# Changing a minibinder against a sigma-70 region 2 protein

The target is an RNA polymerase sigma-70 region 2 domain-containing protein.

Target sequence: MRTDAEIEGLLRELAPQVLGALVRRSGDFEGSEDAVQEALLAAARHWPREGLPDNPRGRLIQTATRKMTDQIRSEIARRRREEVAARQEPPSTDVPDSDDTLLLDGVSQPE

Starting binder: MSLRIILAILRDIKREAHKIAAKGIRENMNSSEVEAEALKMAEKIIAKYGVPERSQKAVRLRMVNQTFILWGYRKMLLNQ

In silico complex, binder last:
């Protein structure tokens, strides 16, 4: 089992490669950047406890791809709210809980 | 923290990470120098928004990670 510092170093090394793979696949730099960040946070949270996967780079690409799909769904929902706001006032009221908390970090999730 | 504040923090992290990554390339910074810049910016963001103690580690981690993602990617492109 590797230490948190060793896992962190590995993630730093892999992150640019994972970003490159997503950008080549999607053509969407900003979405890829966000997805890679979320994948790194998830790995930093889970891998110290669960062990390093057999293929860390591949796992990160897989995780980031899923995060990107989730981001597309979230963006569609947000645009619908903005379209409603264009008729009246911005719908930037506090939004329900769950998905927004994940944007900060999995490490801070438990109280 | 409200959703509005969380989104603002994330926007600031992304914007500042791009700036630090660009600076790192321009000034030929090493890994330790880039990390130091990212951590310094994380402390500024923590202070700016009054980030509660339980969330401060998350802000630092996000700031460093995003900076290294972008800085590393820019370096990778230059080597191609």
């Amino acid at each position: 089992m590797r230490t948190d510092a060793e896992i962190e170093g590995l993630l730093r090394e892999l992150a640019p490669q994972v970003l490159g793979a997503l950008v080549r696949r999607s053509g969407d730099f900003e979405g890829s950047e966000d997805a890679v960040q979320e994948a790194l946070l998830a790995a930093a949270r889970h891998w110290p406890r669960e062990g390093l996967p057999d293929n860390p780079r591949g796992r990160l690409i897989q995780t980031a791809t899923r995060k990107m799909t989730d981001q597309i769904r979230s963006e569609i929902a947000r645009r619908r709210r903005e379209e409603v706001a264009a008729r009246q006032e911005p719908p930037s009221t506090d939004v329900p809980d769950s998905d927004d908390t994940l944007l900060l970090d999995g490490v801070s999730q438990p109280e | 923290m409200s959703l509005r504040i969380i989104l603002a923090i994330l926007r600031d992290i992304k914007r500042e990470a791009h700036k630090i990554a660009a600076k790192g390339i321009r000034e030929n910074m090493n890994s330790s120098e880039v990390e130091a810049e990212a951590l310094k910016m994380a402390e500024k963001i923590i202070a700016k928004y009054g980030v509660p103690e339980r969330s401060q580690k998350a802000v630092r981690l996000r700031m460093v990670n995003q900076t290294f993602i972008l800085w590393g990617y820019r370096k990778m492109l230059l080597n191609q």

Nothing here was measured in a laboratory: all structures and all effects on binding are a model's predictions.

## Step 1: L61D

Leu61, on the binder's third helix, rests against the target's Leu41. What happens if it becomes aspartate?

Predicted affinity decreases, so the starting design remains the baseline. The variant has no reliable bound position, but a short, charged side chain is probably a poor partner for a leucine, particularly with the target's acidic Glu8 nearby.

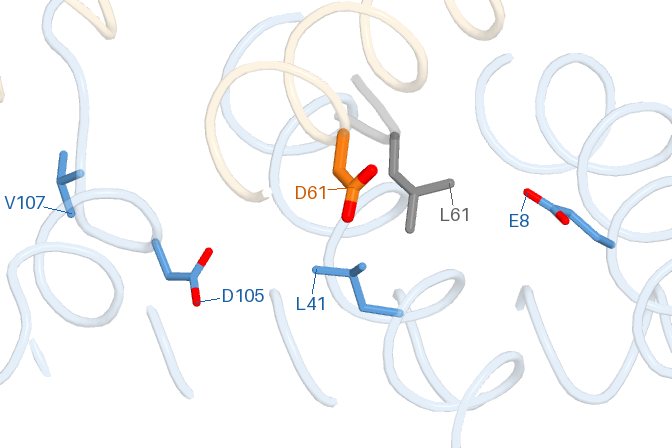
L61D, with the old side chain gray, the new one orange, and target residues Glu8, Leu41, Asp105 and Val107 blue. The close-ups each come from a single predicted structure, whose polar contacts are dashed; only those that persist from model to model count as bonds in the text.

## Step 2: I69Y

The binder's Ile69, in helix 3, sits among the target's Leu19, Val36, Gln37 and Leu40. How does tyrosine fare there?

It brings a large decrease in predicted affinity and is dropped. The model cannot place the binder with confidence. This mostly nonpolar pocket may be unable to accommodate a rigid ring tipped with a hydroxyl.

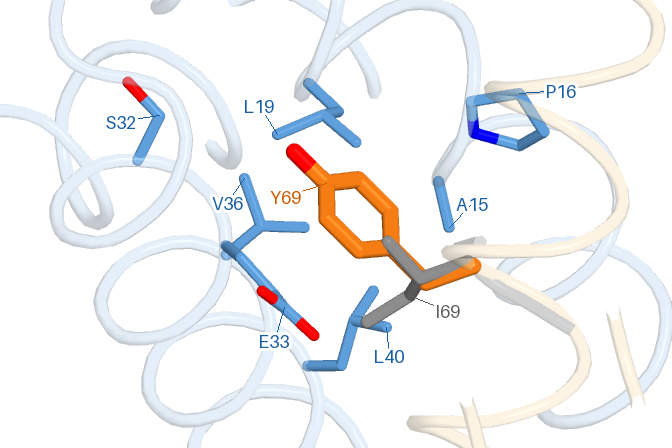
I69Y overlaid on the baseline pose, near target Leu19, Val36 and Leu40.

## Step 3: F68L

Phe68 of binder helix 3 lies against the target's Arg12. What does exchanging it for leucine do?

Predicted affinity decreases sharply, and Phe68 stays. No dependable complex emerges. An aromatic face can attract arginine's flat, positively charged end, so leucine may preserve the hydrophobicity while losing the interaction that counts.

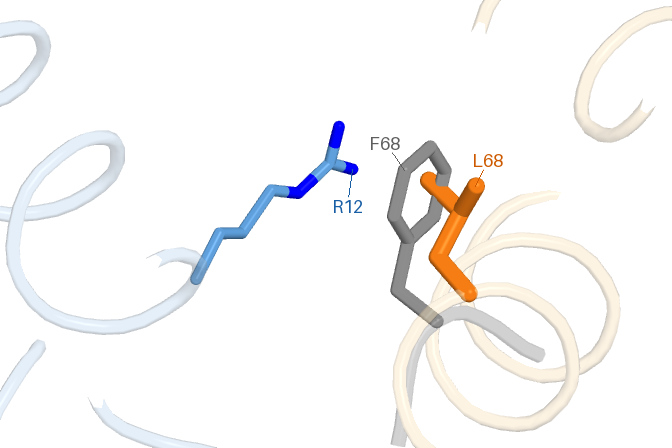
F68L beside target Arg12.

## Step 4: R62E

In binder helix 3, Arg62 forms a salt bridge with target Glu38 and touches Leu41 and Leu104. It also has a backbone hydrogen bond to target Gln37 and bonds to the backbone of Leu103 and Leu104. What follows from reversing its charge?

The decrease in predicted affinity is large, and the baseline stands. The binder's placement becomes uncertain. Glutamate would likely repel Glu38, and its side chain cannot donate hydrogen bonds to backbone carbonyls.

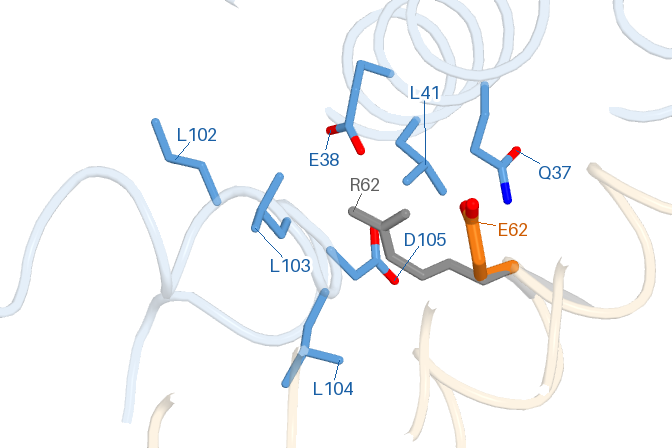
R62E overlaid on the baseline pose, near target Gln37, Glu38, Leu41 and Leu104.

## Step 5: A58S

Ala58, in binder helix 3, touches Leu104 in a target loop. Does serine's added hydroxyl make a difference?

Predicted affinity is essentially unchanged, and alanine is retained. Ser58 keeps that contact and hydrogen-bonds to the backbone of target Leu103 and Leu104. Meanwhile, Leu104 loses its contact with binder Leu10 and its hydrogen bond from binder Arg62, so gains and losses may cancel.

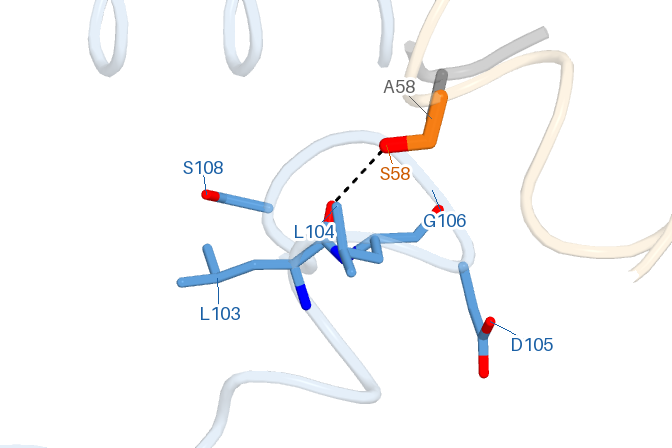
A58S near target Leu103, Leu104 and Asp105.

## Step 6: R62P

Binder Arg62 links the target's helical Gln37, Glu38 and Leu41 to its loop residues Leu103 and Leu104. What is the effect of proline here?

Predicted affinity decreases steeply, and the change is discarded. There is no trustworthy structure to inspect, but proline lacks arginine's charge and reach and may also distort helix 3.

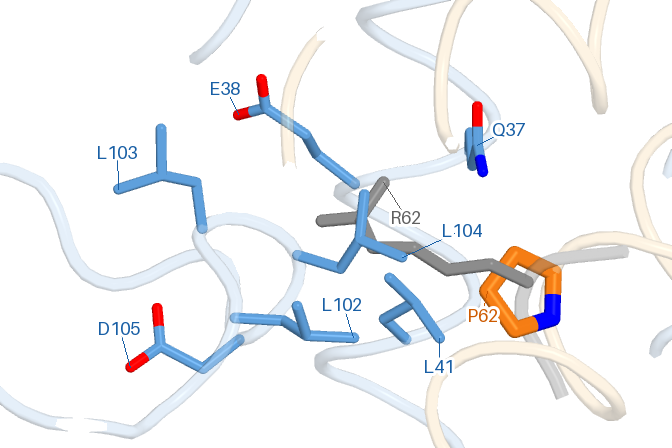
R62P near target Gln37, Glu38, Leu41 and Leu104.

## Step 7: A58F, F68D and L70R

Along binder helix 3, Ala58 meets target Leu104, Phe68 meets Arg12, and Leu70 meets Phe29 and Glu33. What if they become phenylalanine, aspartate and arginine, respectively?

Together they greatly decrease predicted affinity, and none is kept. Although the new charges look complementary to Arg12 and Glu33, the model finds no convincing arrangement. Losing the Phe68 ring could contribute, as in step 3, but the three effects cannot be separated.

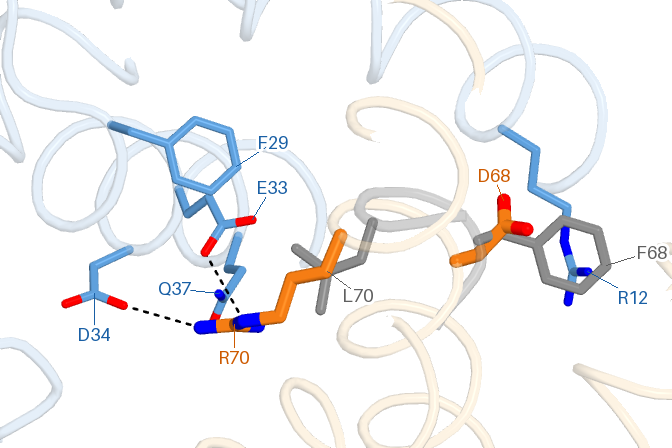
L70R and F68D near target Arg12, Phe29 and Glu33.

## Step 8: L70V

The binder's Leu70 leans on the target's Phe29 and Glu33. How does the shorter valine compare?

Predicted affinity increases, and L70V enters the baseline. Val70 only grazes Glu33, but new contacts appear along helix 3: binder Leu61 with target Glu8, Val64 with Arg12, and Asn65 with Leu40. Binder Leu10 loses target Leu104. A smaller side chain may let the helix settle more favorably along its length.

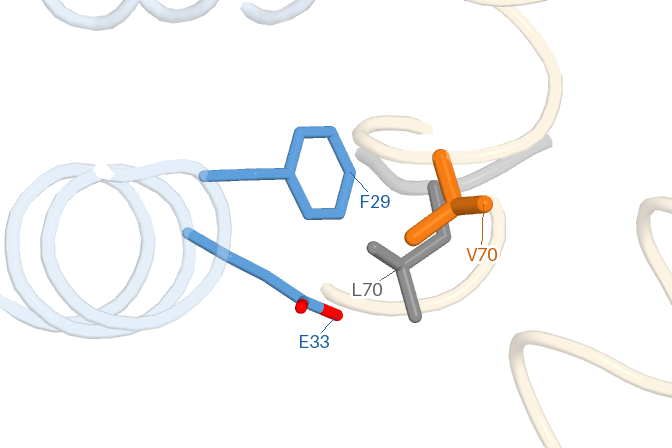
L70V beside target Phe29 and Glu33.

## Step 9: S55Q, V70F and G72F

In binder helix 3, Ser55 has no lasting target contact, while Val70 and Gly72 just brush target Glu33 and Pro16, respectively. What comes of enlarging all three?

A large decrease in predicted affinity follows, leaving the baseline as it is. The binding geometry is unresolved. Either phenylalanine could crowd the target, though no single change can be blamed.

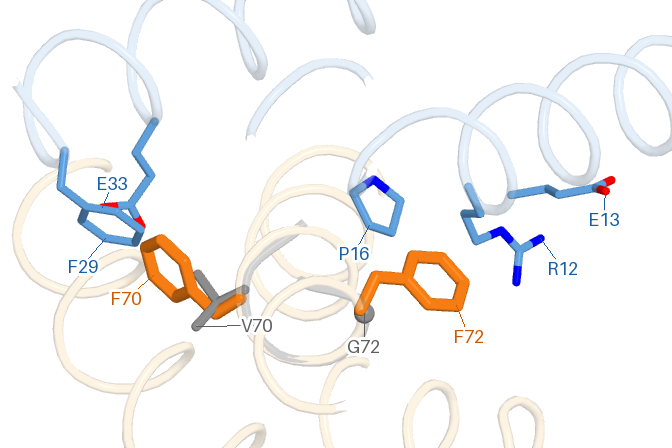
V70F and G72F overlaid on the baseline pose, near target Pro16, Phe29 and Glu33.

## Step 10: R54P, L61R and I69M

On the same binder helix, Arg54 has no steady partner, Leu61 touches target Glu8 and Leu41, and Ile69 contacts target Leu19, Val36, Gln37 and Leu40. How do proline, arginine and methionine perform in their places?

Predicted affinity increases, and all three are carried forward. Pro54 skims target Ser108, Arg61 makes a salt bridge with Glu8, and Met69 contacts Ala15, Leu19, Glu33, Val36 and Gln37. Binder Glu35 loses its salt bridge to target Arg12, and binder Arg62 loses its bonds to Gln37 and Glu38. Flexible methionine may suit the pocket, but this step cannot assign credit.

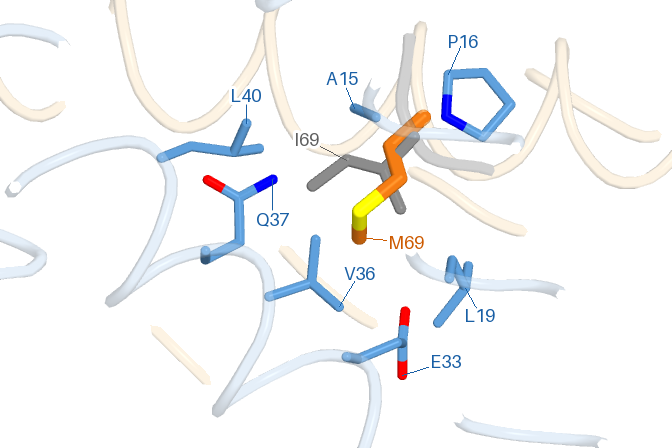
I69M among target Ala15, Leu19, Glu33, Val36 and Gln37.

## Step 11: L10M

Leu10, in binder helix 1, makes only glancing contact with target Leu103. What does methionine do here?

It decreases predicted affinity, so leucine stays. Met10 finds no consistent partner, the binder shifts, and its Ala58 loses target Leu104. Position 10 may matter indirectly, by influencing how the binder sits against that loop.

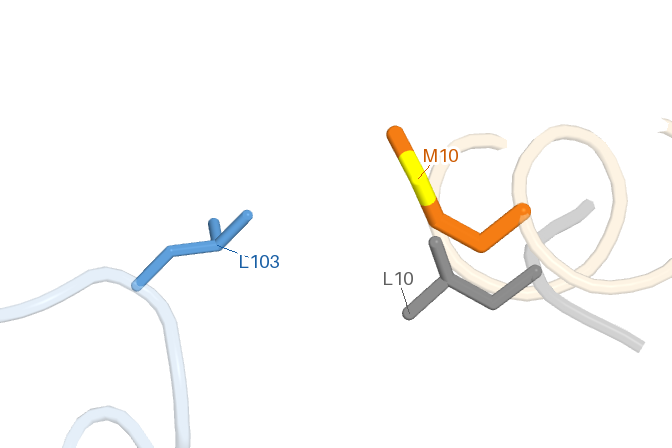
L10M beside target Leu103.

## Step 12: R61K, M69I and M76V

In binder helix 3, Arg61 pairs with target Glu8, Met69 occupies the pocket around Leu19 and Val36, and Met76 covers Pro16 and Gln17. What results from three chemically conservative replacements?

Predicted affinity decreases greatly, and the set is rejected. No reliable complex is available to explain why. Isoleucine served at position 69 in earlier baselines, so the cause may lie in the other changes or in the combination.

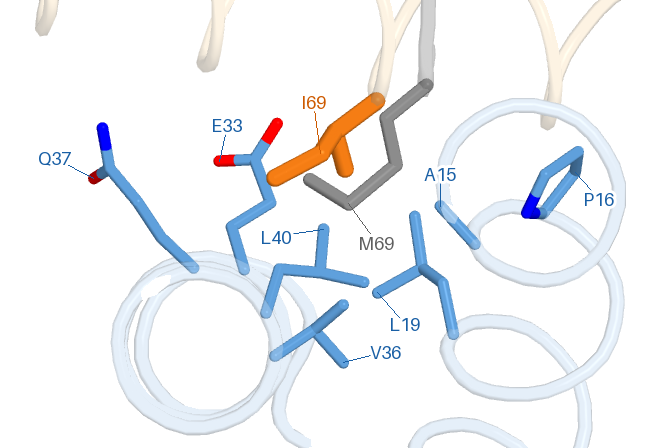
M69I among target Ala15, Leu19, Val36 and Leu40.

## Step 13: G72V

Gly72 of binder helix 3 lies just within reach of target Pro16. What happens when it gains valine's side chain?

The result is a steep decrease in predicted affinity, and glycine remains. The binder cannot be placed reliably. Glycine probably permits a close approach that a branched side chain obstructs, which also fits step 9.

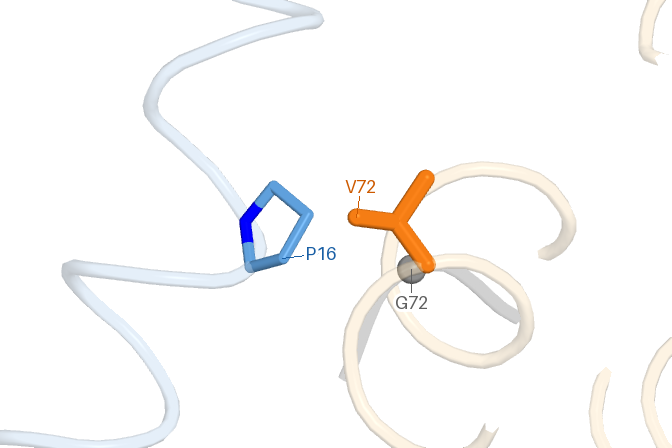
G72V overlaid on the baseline pose, beside target Pro16.

## Step 14: M69A

Binder Met69 reaches target Ala15, Leu19, Glu33, Val36 and Gln37. How does the design respond to alanine?

Predicted affinity decreases sharply, so Met69 is kept. The modelled arrangement is uncertain, but alanine presumably leaves the pocket unfilled. Taken with the tyrosine result, this suggests a preference for a medium-sized nonpolar side chain.

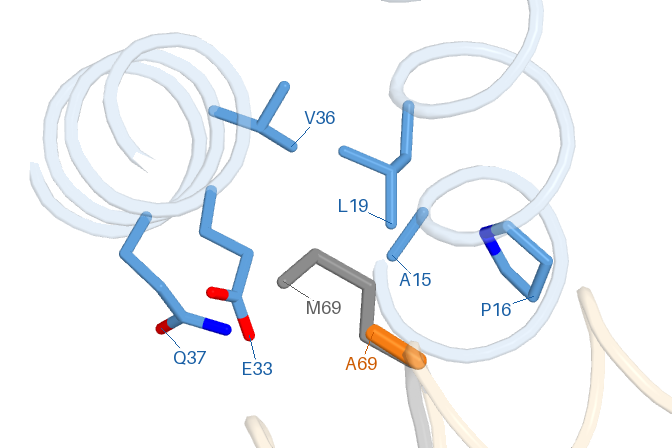
M69A overlaid on the baseline pose, near target Ala15, Leu19 and Val36.

## Step 15: R62K

In the current baseline, binder Arg62 simply rests against target Gln37. Does it matter if lysine supplies the positive charge?

It does: predicted affinity decreases by a wide margin, and arginine stays. Lys62 scarcely reaches Gln37, the binder moves, and its Ala58 parts from target Leu104. Charge alone seems insufficient. Arginine's broad guanidinium group may be needed, although its modest baseline contact does not explain so large an effect.

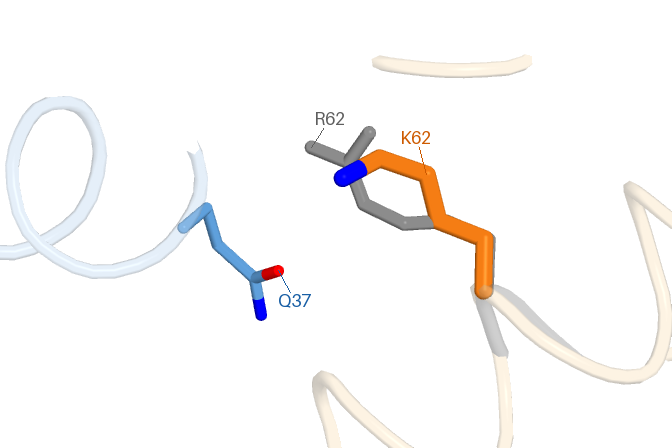
R62K beside target Gln37, with the old binder overlaid on the new pose.

## Step 16: P54E

Pro54, early in binder helix 3, lightly touches target Ser108. What difference does glutamate make?

Predicted affinity holds about level, and the baseline keeps proline. Glu54 makes only a marginal contact with target Glu111, suggesting that this position contributes little directly.

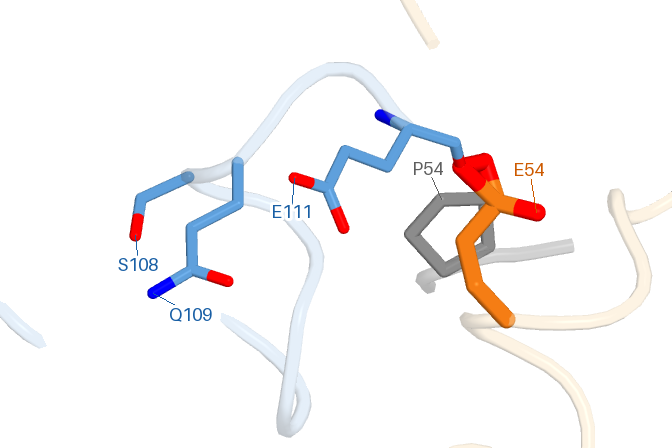
P54E near target Ser108, Gln109 and Glu111.

## Step 17: L3R

Leu3, in binder helix 1, grazes Val95 in a target loop. How does arginine fare in its place?

Predicted affinity increases, and L3R joins the baseline. Arg3 lies against target Val95 and Asp100. A long, positive side chain plausibly suits this aspartate-rich loop, although no salt bridge is seen.

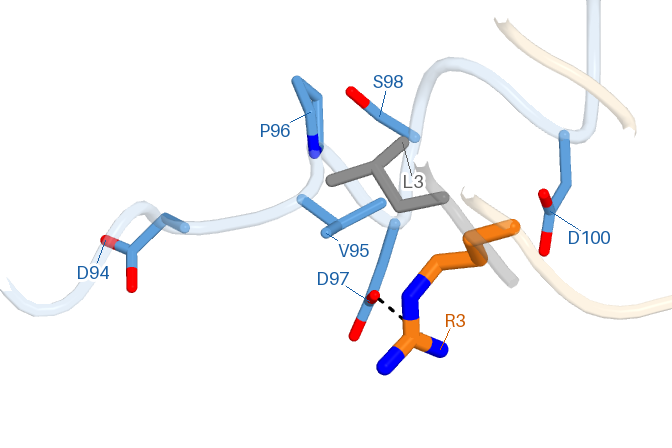
L3R near target Asp94, Val95, Asp97 and Asp100.

## Step 18: R61L

Binder Arg61 touches target Glu8 and forms a salt bridge with it. What happens on returning to leucine?

An increase in predicted affinity results, and the change is kept. Leu61 contacts both Glu8 and Leu41 on the target. Binder Glu35 regains its salt bridge to target Arg12, Arg62 regains its backbone hydrogen bond to Gln37, and Ile6 meets Leu102, while Met69 loses Gln37. Nonpolar packing here appears more useful than the charge pair, so step 10 may have gained despite L61R.

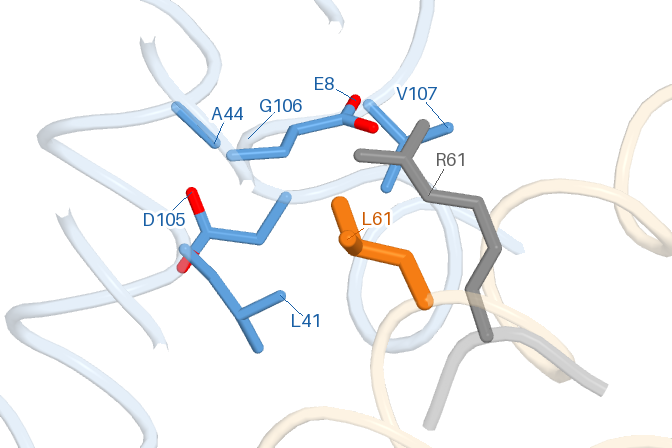
R61L near target Glu8, Leu41 and Ala44.

## The design with L3R, R54P, I69M and L70V

Step 18 gives the best design overall, with a large increase in predicted affinity over the start and a confidently modelled interface.

Final binder: MSRRIILAILRDIKREAHKIAAKGIRENMNSSEVEAEALKMAEKIIAKYGVPEPSQKAVRLRMVNQTFMVWGYRKMLLNQ

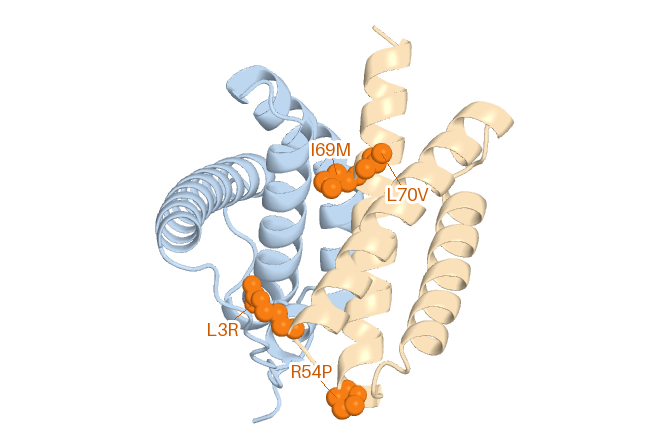
The final complex, with the target pale blue, the binder pale orange, and side chains that differ from the start as orange spheres.

## What this target wants from a binder

The predictions favor an interface carried mainly by binder helix 3. They prefer leucine at 61 against target Leu41, arginine at 62 between target Glu38 and the neighboring loop, and an aromatic ring at 68 against target Arg12. Position 69 calls for a medium-sized nonpolar residue, methionine in the best design, beside target Leu19 and Val36. Small side chains are favored nearby, with valine at 70 and glycine at 72. On helix 1, arginine at 3 suits the target's acidic loop, where it contacts Asp97 in the final model.

Other modelled contacts come from binder residues that were never varied alone. Lys14, His18 and Gln66 engage the target around Glu33, Glu35 pairs with target Arg12, and Tyr73 and Met76 cover the patch around target Leu19 and Pro16.

The predictions argue against aspartate or arginine at binder position 61, replacing Arg62 even with lysine, removing the ring at 68, tyrosine or alanine at 69, bulk at 72, and methionine at 10. They also favor judging the whole interface, since a new hydrogen bond or salt bridge can come at the cost of contacts elsewhere.